# Side-chain changes in a minibinder for a GCN5-related N-acetyltransferase

The target was a GCN5-related N-acetyltransferase from Eggerthellaceae, or possibly one domain of it.

Target sequence: MTCDPSTPTIREATQQDAAAIARLAEDAGMGTLTPRGTSYVALDGDRIVGFIRIVEAEGDRYVSPIVVDPQARRLGVGRALMQDARTRYGALLFVARGPAVPFYTALGCEQVERERISPDLGEDCDTCPDFAACRPVPMIYR

Starting binder sequence: QHIFILEEKEASSEEEAKKKAEIMKRVAEEAIKELNVPPDRQLEAGTWFTPEGWKSYLYGRVKDKELGKKLRRRVEEKLREVGFKLELVKN

Modelled complex:
Amino acid sequence: MTCDPSTPTIREATQQDAAAIARLAEDAGMGTLTPRGTSYVALDGDRIVGFIRIVEAEGDRYVSPIVVDPQARRLGVGRALMQDARTRYGALLFVARGPAVPFYTALGCEQVERERISPDLGEDCDTCPDFAACRPVPMIYR
Amino acid sequence: QHIFILEEKEASSEEEAKKKAEIMKRVAEEAIKELNVPPDRQLEAGTWFTPEGWKSYLYGRVKDKELGKKLRRRVEEKLREVGFKLELVKN
Repeated sequence: MTCDPSTPTIREATQQDAAAIARLAEDAGMGTLTPRGTSYVALDGDRIVGFIRIVEAEGDRYVSPIVVDPQARRLGVGRALMQDARTRYGALLFVARGPAVPFYTALGCEQVERERISPDLGEDCDTCPDFAACRPVPMIYR
Repeated sequence: QHIFILEEKEASSEEEAKKKAEIMKRVAEEAIKELNVPPDRQLEAGTWFTPEGWKSYLYGRVKDKELGKKLRRRVEEKLREVGFKLELVKN
């Protein structure tokens, strides 16, 4: 069978997922997430291996943020989360950190003009300890 | 523009957080009418969860920066009058 038996299960987050989400965000250097939007978790068996949060602004839907457990080391988790959210919401806007642009480009996302992104949902470099490495790139997953 | 997020930290359950979020939404709508905030604004009230429990939030965005600050302050005043213990988590 060559289909994707390791594709993670994705579901909307519940309060019982809060500790795992907080840990993933903290380990990714994001600190405390602002209270907004709807989160979805990716599961490998019973283990949460990533999450994505979708926030609506001005009629558009934003990924803010997406986090994958680095110990899972599965590019498929990030792709599964993005594809699942795209199916639920249609086109997704977001701001990629520069080093992640190749991943999003391979997924089929395109760069957009900064003006397309709501100022509230632009690069969140204020929480990034190394502003020089942030290099925000506005993108869309059509 | 002005963007703000207010958080009410004292909810013992999801049900309580939902009730508080509804109050936050109504208070914000009252303040919008009082201040004549144009329809090009955005409001969102909802619940949020952390490992510590349930919380309620109000997100607001107003294109006019000074009017947005007035709206946020007025909403804070109204909510504190009815006993909310607010934290401004984005301003």

Every structure and binding outcome described here was computed rather than measured.

## 1. Trp48Glu

Trp48Glu, in the binder's second strand, weakened the modelled interaction relative to the starting design, which remained the running best. Neither molecule could be placed reliably on the target, so no contact explained the difference.

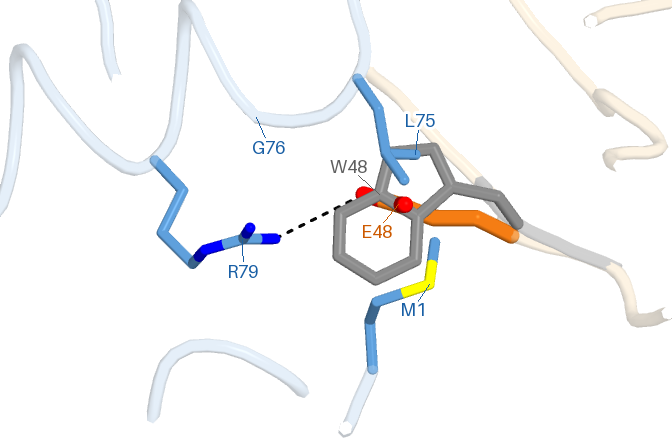
Trp48Glu near target Met1, Leu75, Gly76 and Arg79, with the old binder laid onto the new pose (old side chain gray, new orange, target residues blue). Dashes in these pictures mark polar contacts in a single prediction; only those that persist from model to model count as bonds in the text.

## 2. Asn36Gly, Gln42Arg and Tyr59Phe

With Asn36Gly, Gln42Arg and Tyr59Phe, the modelled interaction became much stronger, and this variant became the running best. A defined pose emerged. Binder Arg42, in strand 2, lay against target Glu58 and formed a salt bridge with Asp120, despite the like charge of target Arg36 nearby. Binder Phe59, in strand 3, rested on Arg36 and Asp120, while loop residue Gly36 made no lasting contact. The credit could not be divided among the changes.

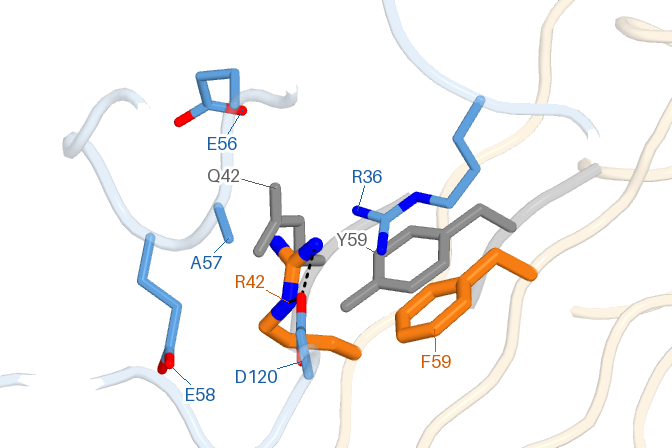
Gln42Arg and Tyr59Phe with target Arg36, Glu58 and Asp120.

## 3. Phe49Leu

Phe49Leu, in strand 2, gave a weaker modelled interaction. The ring had covered target Ala13, Thr14, Gln15 and Ala18, whereas leucine reached only Thr14 and Gln15. Binder Ile5 also lost target Thr34 and Pro35, and binder Pro51 lost Ala19. The smaller side chain apparently covered too little of this patch.

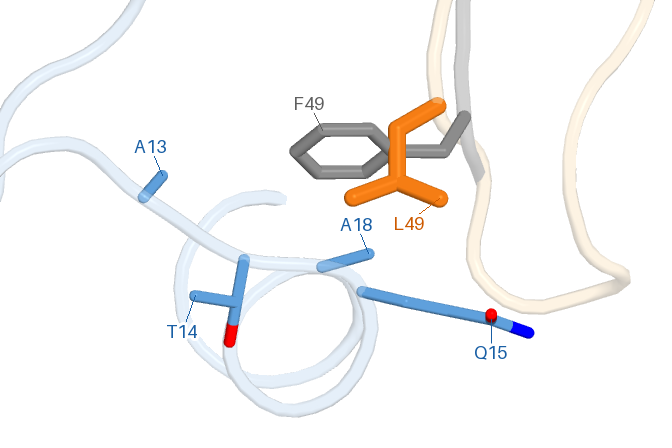
Phe49Leu with target Ala13, Thr14, Gln15 and Ala18.

## 4. Trp48Ile

The modelled interaction weakened sharply with Trp48Ile. Tryptophan had lain against target Leu33, Pro35, Arg36 and Arg53, and with isoleucine the pose became uncertain. A greasy side chain was evidently not enough, perhaps because only a broad ring could span these residues.

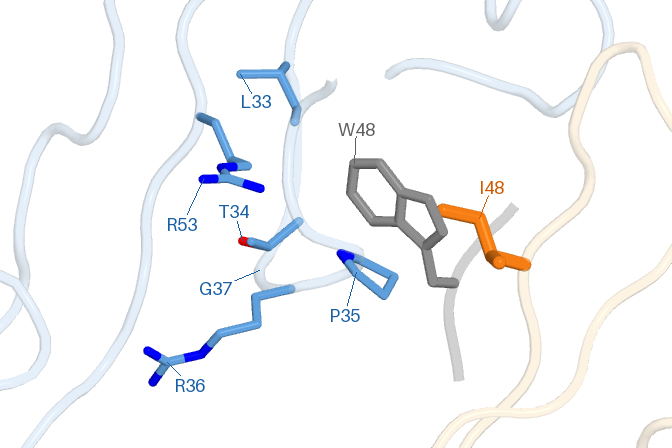
Trp48Ile with target Leu33, Pro35, Arg36 and Arg53.

## 5. Gly60Leu

Gly60Leu, in strand 3, greatly strengthened the modelled interaction and was carried forward. Neither residue touched the target consistently. Elsewhere, binder Thr50 gained a backbone hydrogen bond to target Gln15, while binder Trp54 lost its bond to Gln15 and Ile5 left target Thr34. Leucine favors strands more than flexible glycine does, so it may have steadied the sheet that presented binder Phe59 and Arg61.

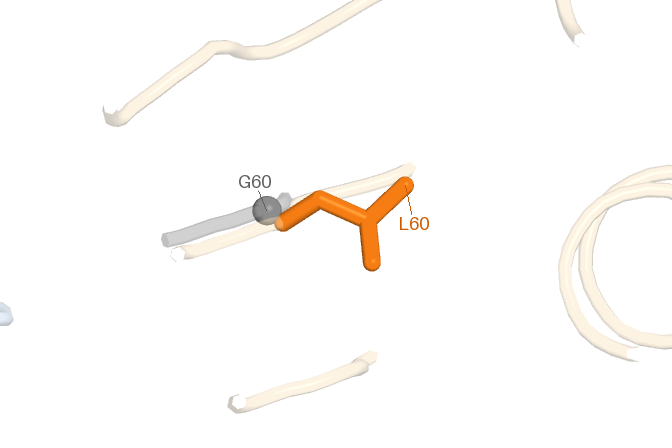
Gly60Leu, with no target residue close enough to be drawn.

## 6. Glu44Gln, Gly53Arg and Phe59Glu

Combining Glu44Gln, Gly53Arg and Phe59Glu made the modelled interaction far weaker, and no reliable pose remained. Binder Glu44 had formed a salt bridge with target Arg36, Gly53 had grazed Gln15, and Phe59 had rested on Arg36 and Asp120. Losing the bridge, crowding Gln15 or putting an acid beside Asp120 could each have contributed.

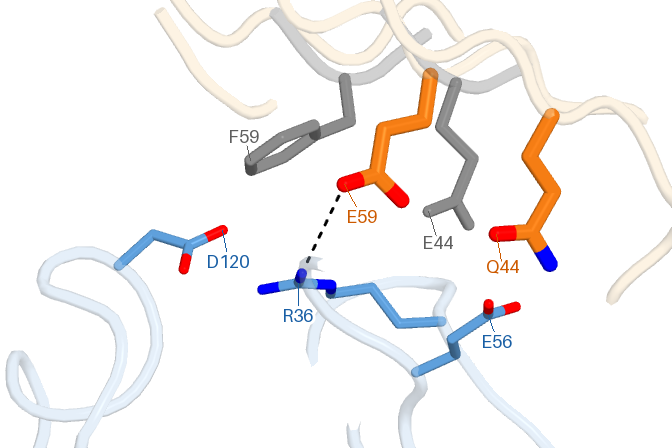
Phe59Glu and Glu44Gln with target Arg36, Glu56 and Asp120.

## 7. Glu7Met and Tyr57Met

A much weaker modelled interaction followed Glu7Met and Tyr57Met, in strands 1 and 3. Binder Glu7 had only brushed target Pro35, but Tyr57 had lain against Pro35 and Arg36. Aromatic rings suit both proline and arginine, so losing the tyrosine was the likelier, though unproven, reason that the pose became uncertain.

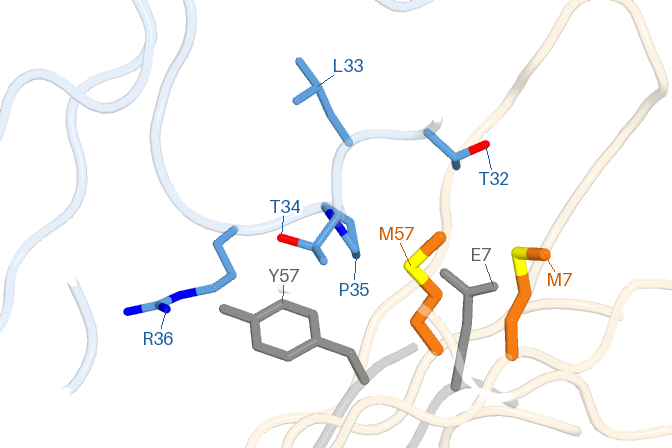
Tyr57Met and Glu7Met with target Thr34, Pro35 and Arg36.

## 8. Glu44Val

Glu44Val, in strand 2, weakened the modelled interaction greatly. Valine could not replace the salt bridge to target Arg36, and the binder no longer settled in a dependable position. The acid may also have offset the repulsion between that arginine and binder Arg42.

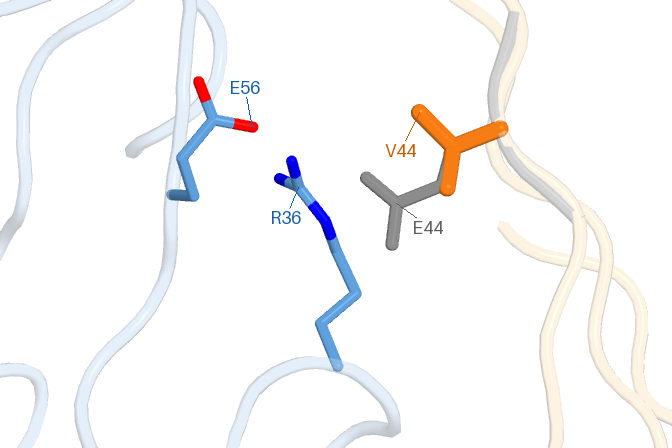
Glu44Val laid onto the earlier design's pose, with target Arg36 and Glu56.

## 9. Phe59Tyr

Restoring the original residue through Phe59Tyr left the modelled interaction much weaker. The ring still met target Arg36 and Asp120, and even added a hydrogen bond to Asp120. Binder Trp54 regained its bond to target Gln15, but Thr50 lost its own, and binder Arg61 left target Pro119. Accommodating the hydroxyl may have shifted the binder at a cost greater than the new bonds repaid.

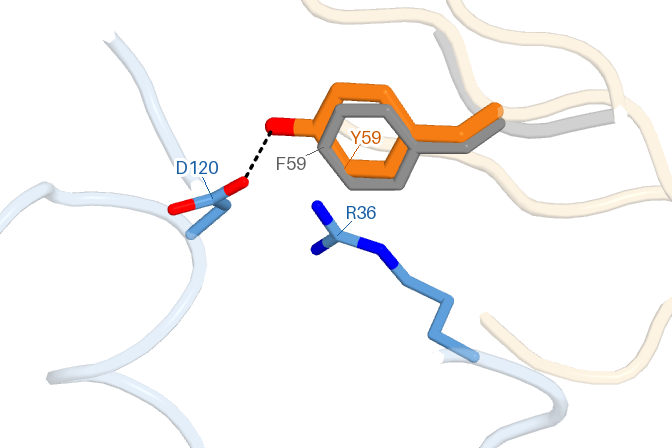
Phe59Tyr with target Arg36 and Asp120.

## 10. Arg42Gln and Phe49Val

Together, Arg42Gln and Phe49Val sharply weakened the modelled interaction. Binder Gln42 merely skimmed the region around target Glu58 and Asp120, without the salt bridge, and Val49 retained only Gln15. Binder Arg61 also lost Pro119 and its bridge to Asp120, although Ile5 regained target Thr34. Both ends of the interface seemed to have loosened.

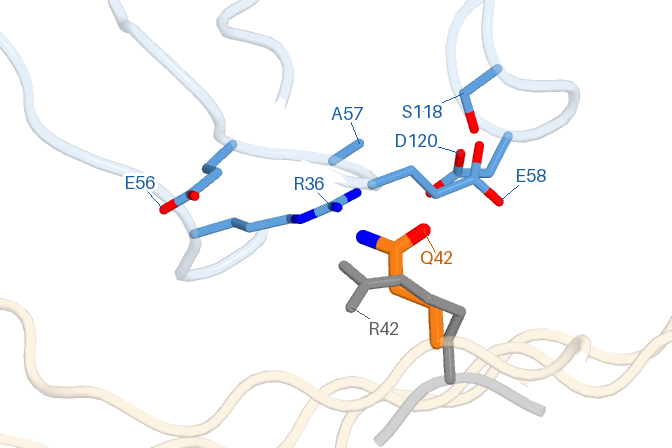
Arg42Gln with target Arg36, Glu58, Ser118 and Asp120.

## 11. Ile3Phe, Phe49His and Arg61Glu

The variant carrying Ile3Phe, Phe49His and Arg61Glu had a far weaker modelled interaction and could not be placed reliably. Binder Ile3 had touched target Asp120, Phe49 had covered the patch around Gln15, and Arg61 had bridged to Glu58 and Asp120. Reversing that charge probably introduced repulsion, but its effect was not isolated.

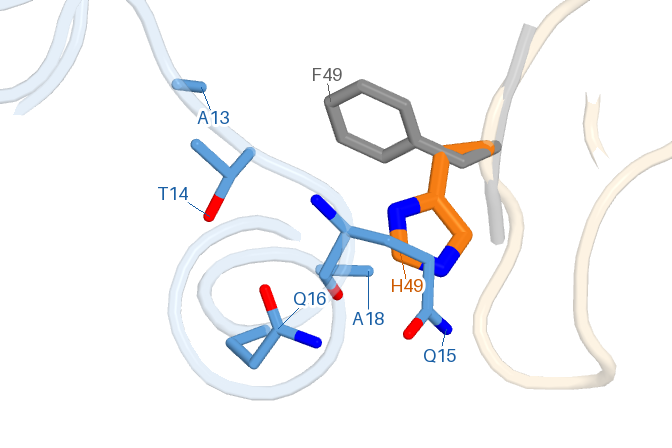
Phe49His laid onto the earlier design's pose, with target Ala13, Thr14, Gln15 and Ala18.

## 12. Glu44Asn and Phe49Trp

Glu44Asn with Phe49Trp made the modelled interaction much weaker. The pose became uncertain. Neutral asparagine could not form the salt bridge to target Arg36, which might alone have sufficed, as Glu44Val suggested. Whether tryptophan was too bulky for the patch around target Ala18 remained open.

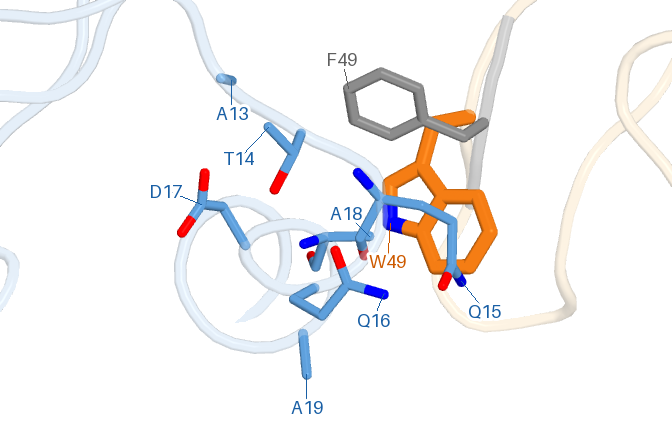
Phe49Trp laid onto the earlier design's pose, with target Ala13, Gln15, Ala18 and Ala19.

## 13. Phe49Val

On its own, Phe49Val greatly weakened the modelled interaction. Valine touched target Gln15 but not Ala13, Thr14 or Ala18, and neighboring binder Thr50 lost its backbone hydrogen bond to Gln15. As with leucine, lost coverage was the probable cause.

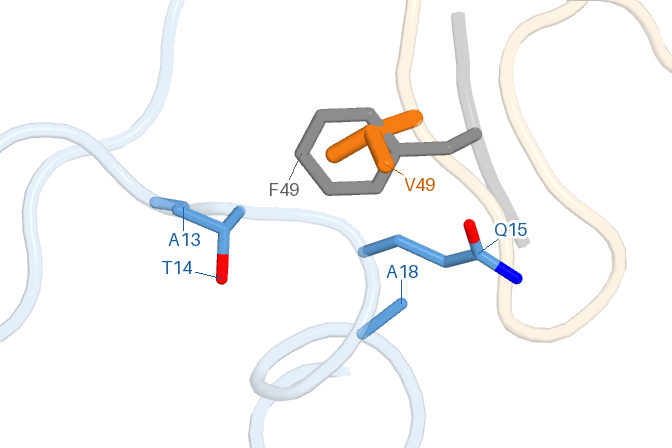
Phe49Val with target Ala13, Thr14, Gln15 and Ala18.

## 14. Gln1Val, Ile3Lys and Phe59Glu

The modelled interaction became far weaker under Gln1Val, Ile3Lys and Phe59Glu, with no trustworthy pose. Binder Gln1 had brushed target Pro119, while Ile3 and Phe59 had both touched Asp120. As in variant 6, trading a ring for an acid beside Asp120 was a plausible cause, but other changes accompanied it each time.

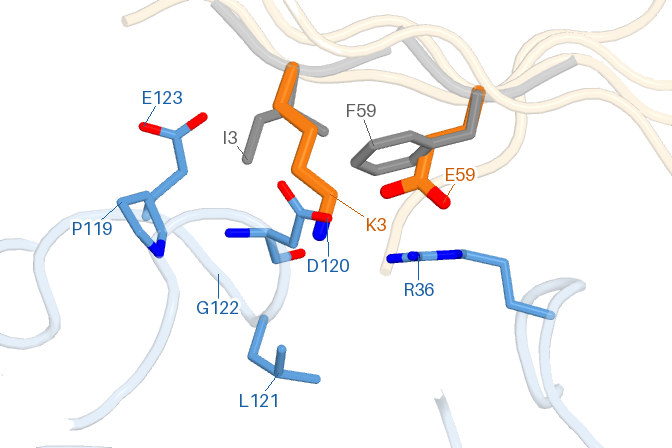
Ile3Lys and Phe59Glu laid onto the earlier design's pose, with target Arg36, Pro119 and Asp120.

## 15. Phe49His

Phe49His alone produced a much weaker modelled interaction. The pose became uncertain, so this change could have accounted for variant 11 by itself. Histidine is aromatic but smaller and more polar than phenylalanine, and probably suited the methyl groups of target Ala13 and Ala18 poorly.

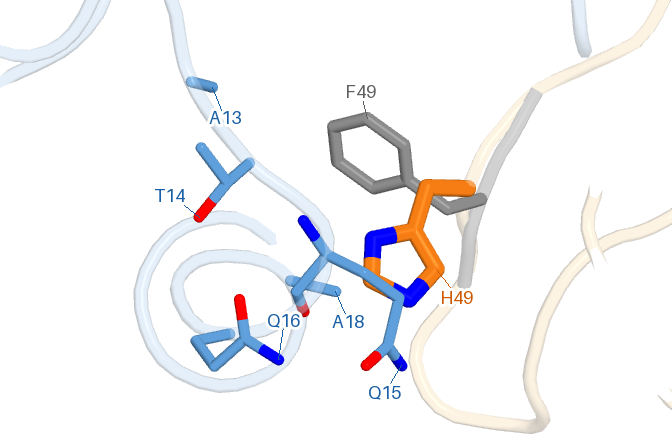
Phe49His laid onto the earlier design's pose, with target Ala13, Thr14, Gln15 and Ala18.

## 16. Gln1Met and Arg42Lys

Gln1Met and Arg42Lys weakened the modelled interaction. Binder Met1 settled against target Pro119, while binder Arg61 left it. Lys42 kept the salt bridge to target Asp120 and stayed near Arg36, but lost arginine's close fit against Glu58 and Asp120. This suggested that the flat guanidinium group offered more than charge.

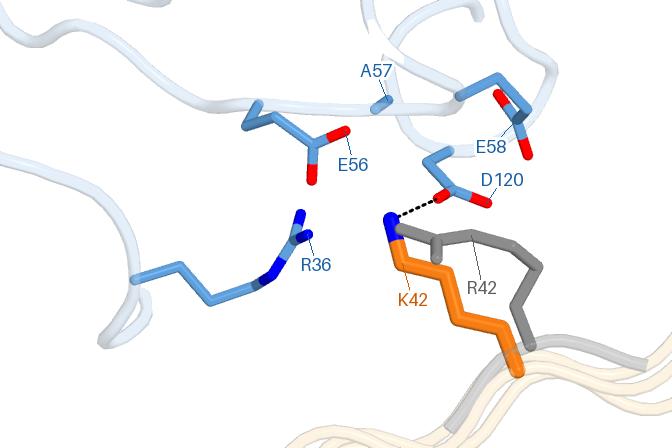
Arg42Lys with target Arg36, Glu58 and Asp120.

## 17. Ile3Arg and Val82Ile

Ile3Arg and Val82Ile left the modelled interaction essentially unchanged, and neither was kept. Binder Arg3, in strand 1, touched target Asp120 as isoleucine had, without forming a salt bridge. Position 82, in the second helix, stayed clear of the target. A new contact between binder Val89 and target Thr34 brought no evident benefit.

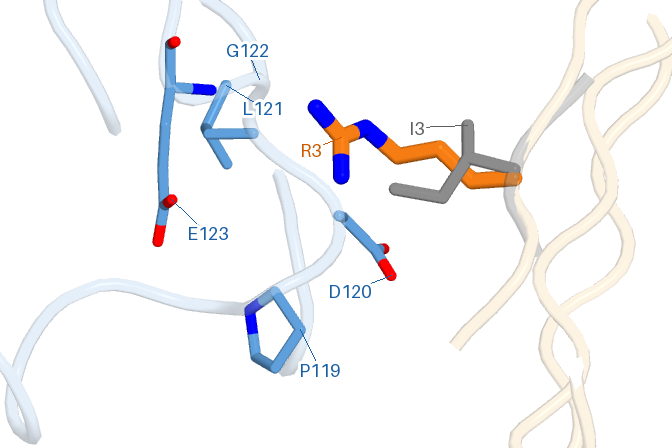
Ile3Arg with target Pro119, Asp120 and Leu121.

## 18. Ile5Ser, Glu7Lys and Tyr57Phe

With Ile5Ser, Glu7Lys and Tyr57Phe, the modelled interaction weakened severely and the pose became unreliable. All three binder positions had bordered target Pro35, with Tyr57 also meeting Arg36. Serine removed nonpolar surface, lysine added positive charge near that arginine, and phenylalanine lacked the hydroxyl. Any of these might have mattered.

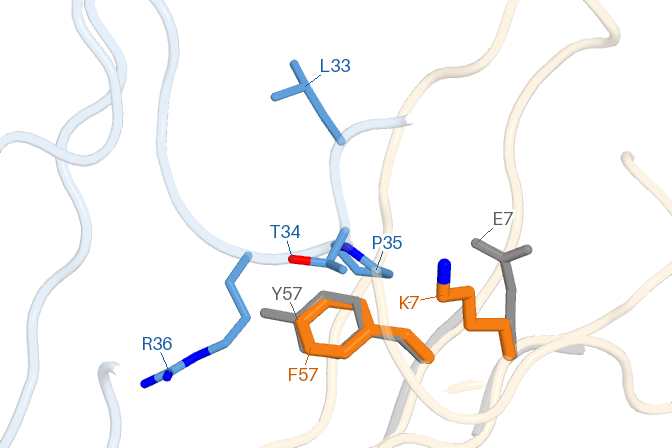
Tyr57Phe and Glu7Lys laid onto the earlier design's pose, with target Thr34, Pro35 and Arg36.

## 19. Gln1Met and Glu7Gln

Gln1Met paired with Glu7Gln strengthened the modelled interaction, and both were kept. Binder Met1 rested on target Pro119, a natural nonpolar partner that glutamine had only grazed. Gln7 still just brushed Pro35, and binder Pro51 gained a backbone hydrogen bond to target Gln15. Neither change was isolated, though the result pointed to Arg42Lys as the liability in variant 16.

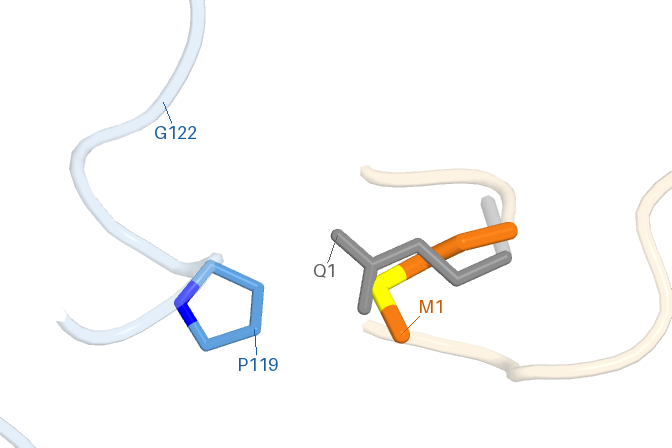
Gln1Met with target Pro119 and Gly122.

## The resulting design and the target's preferences

Variant 19 was the best overall, with a confidently predicted interface and a far stronger modelled interaction than the start. It carried Gln1Met, Glu7Gln, Asn36Gly, Gln42Arg, Tyr59Phe and Gly60Leu.

Final binder sequence: MHIFILQEKEASSEEEAKKKAEIMKRVAEEAIKELGVPPDRRLEAGTWFTPEGWKSYLFLRVKDKELGKKLRRRVEEKLREVGFKLELVKN

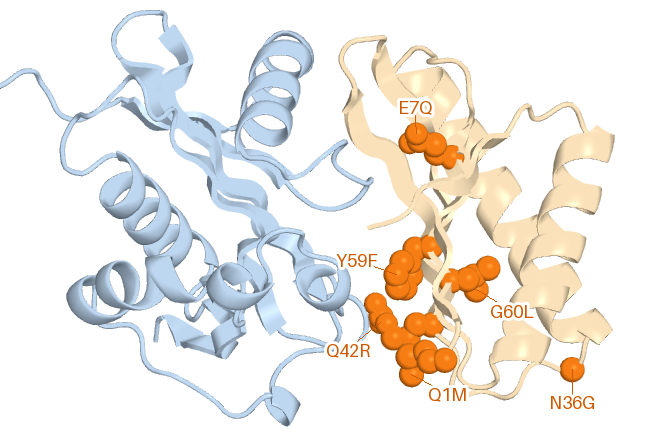
The final complex, with the target pale blue, the binder pale orange and side chains that differ from the start as orange spheres.

The predictions favored phenylalanine at binder position 49, covering target Ala13, Thr14, Gln15 and Ala18, with binder Thr50 and Pro51 making backbone hydrogen bonds to Gln15. Around target Pro35 they favored broad rings and nonpolar side chains, supplied by binder Trp48, Tyr57, Ile5 and Val89, with Trp48 the only one tested singly.

They also favored matched charges: binder Glu44 opposite target Arg36, and binder Arg42 and Arg61 opposite Glu58 and Asp120. Binder Phe59 lay against Arg36 and Asp120, Met1 covered target Pro119, and Leu60 appeared to help from outside the interface.

The changes to avoid, on these predictions, were smaller or more polar residues at binder positions 48 and 49, loss of the acid at 44, and tyrosine at 59. Replacing either arginine or placing an acid at 59 also looked unfavorable, although those changes were seen only in combination with others.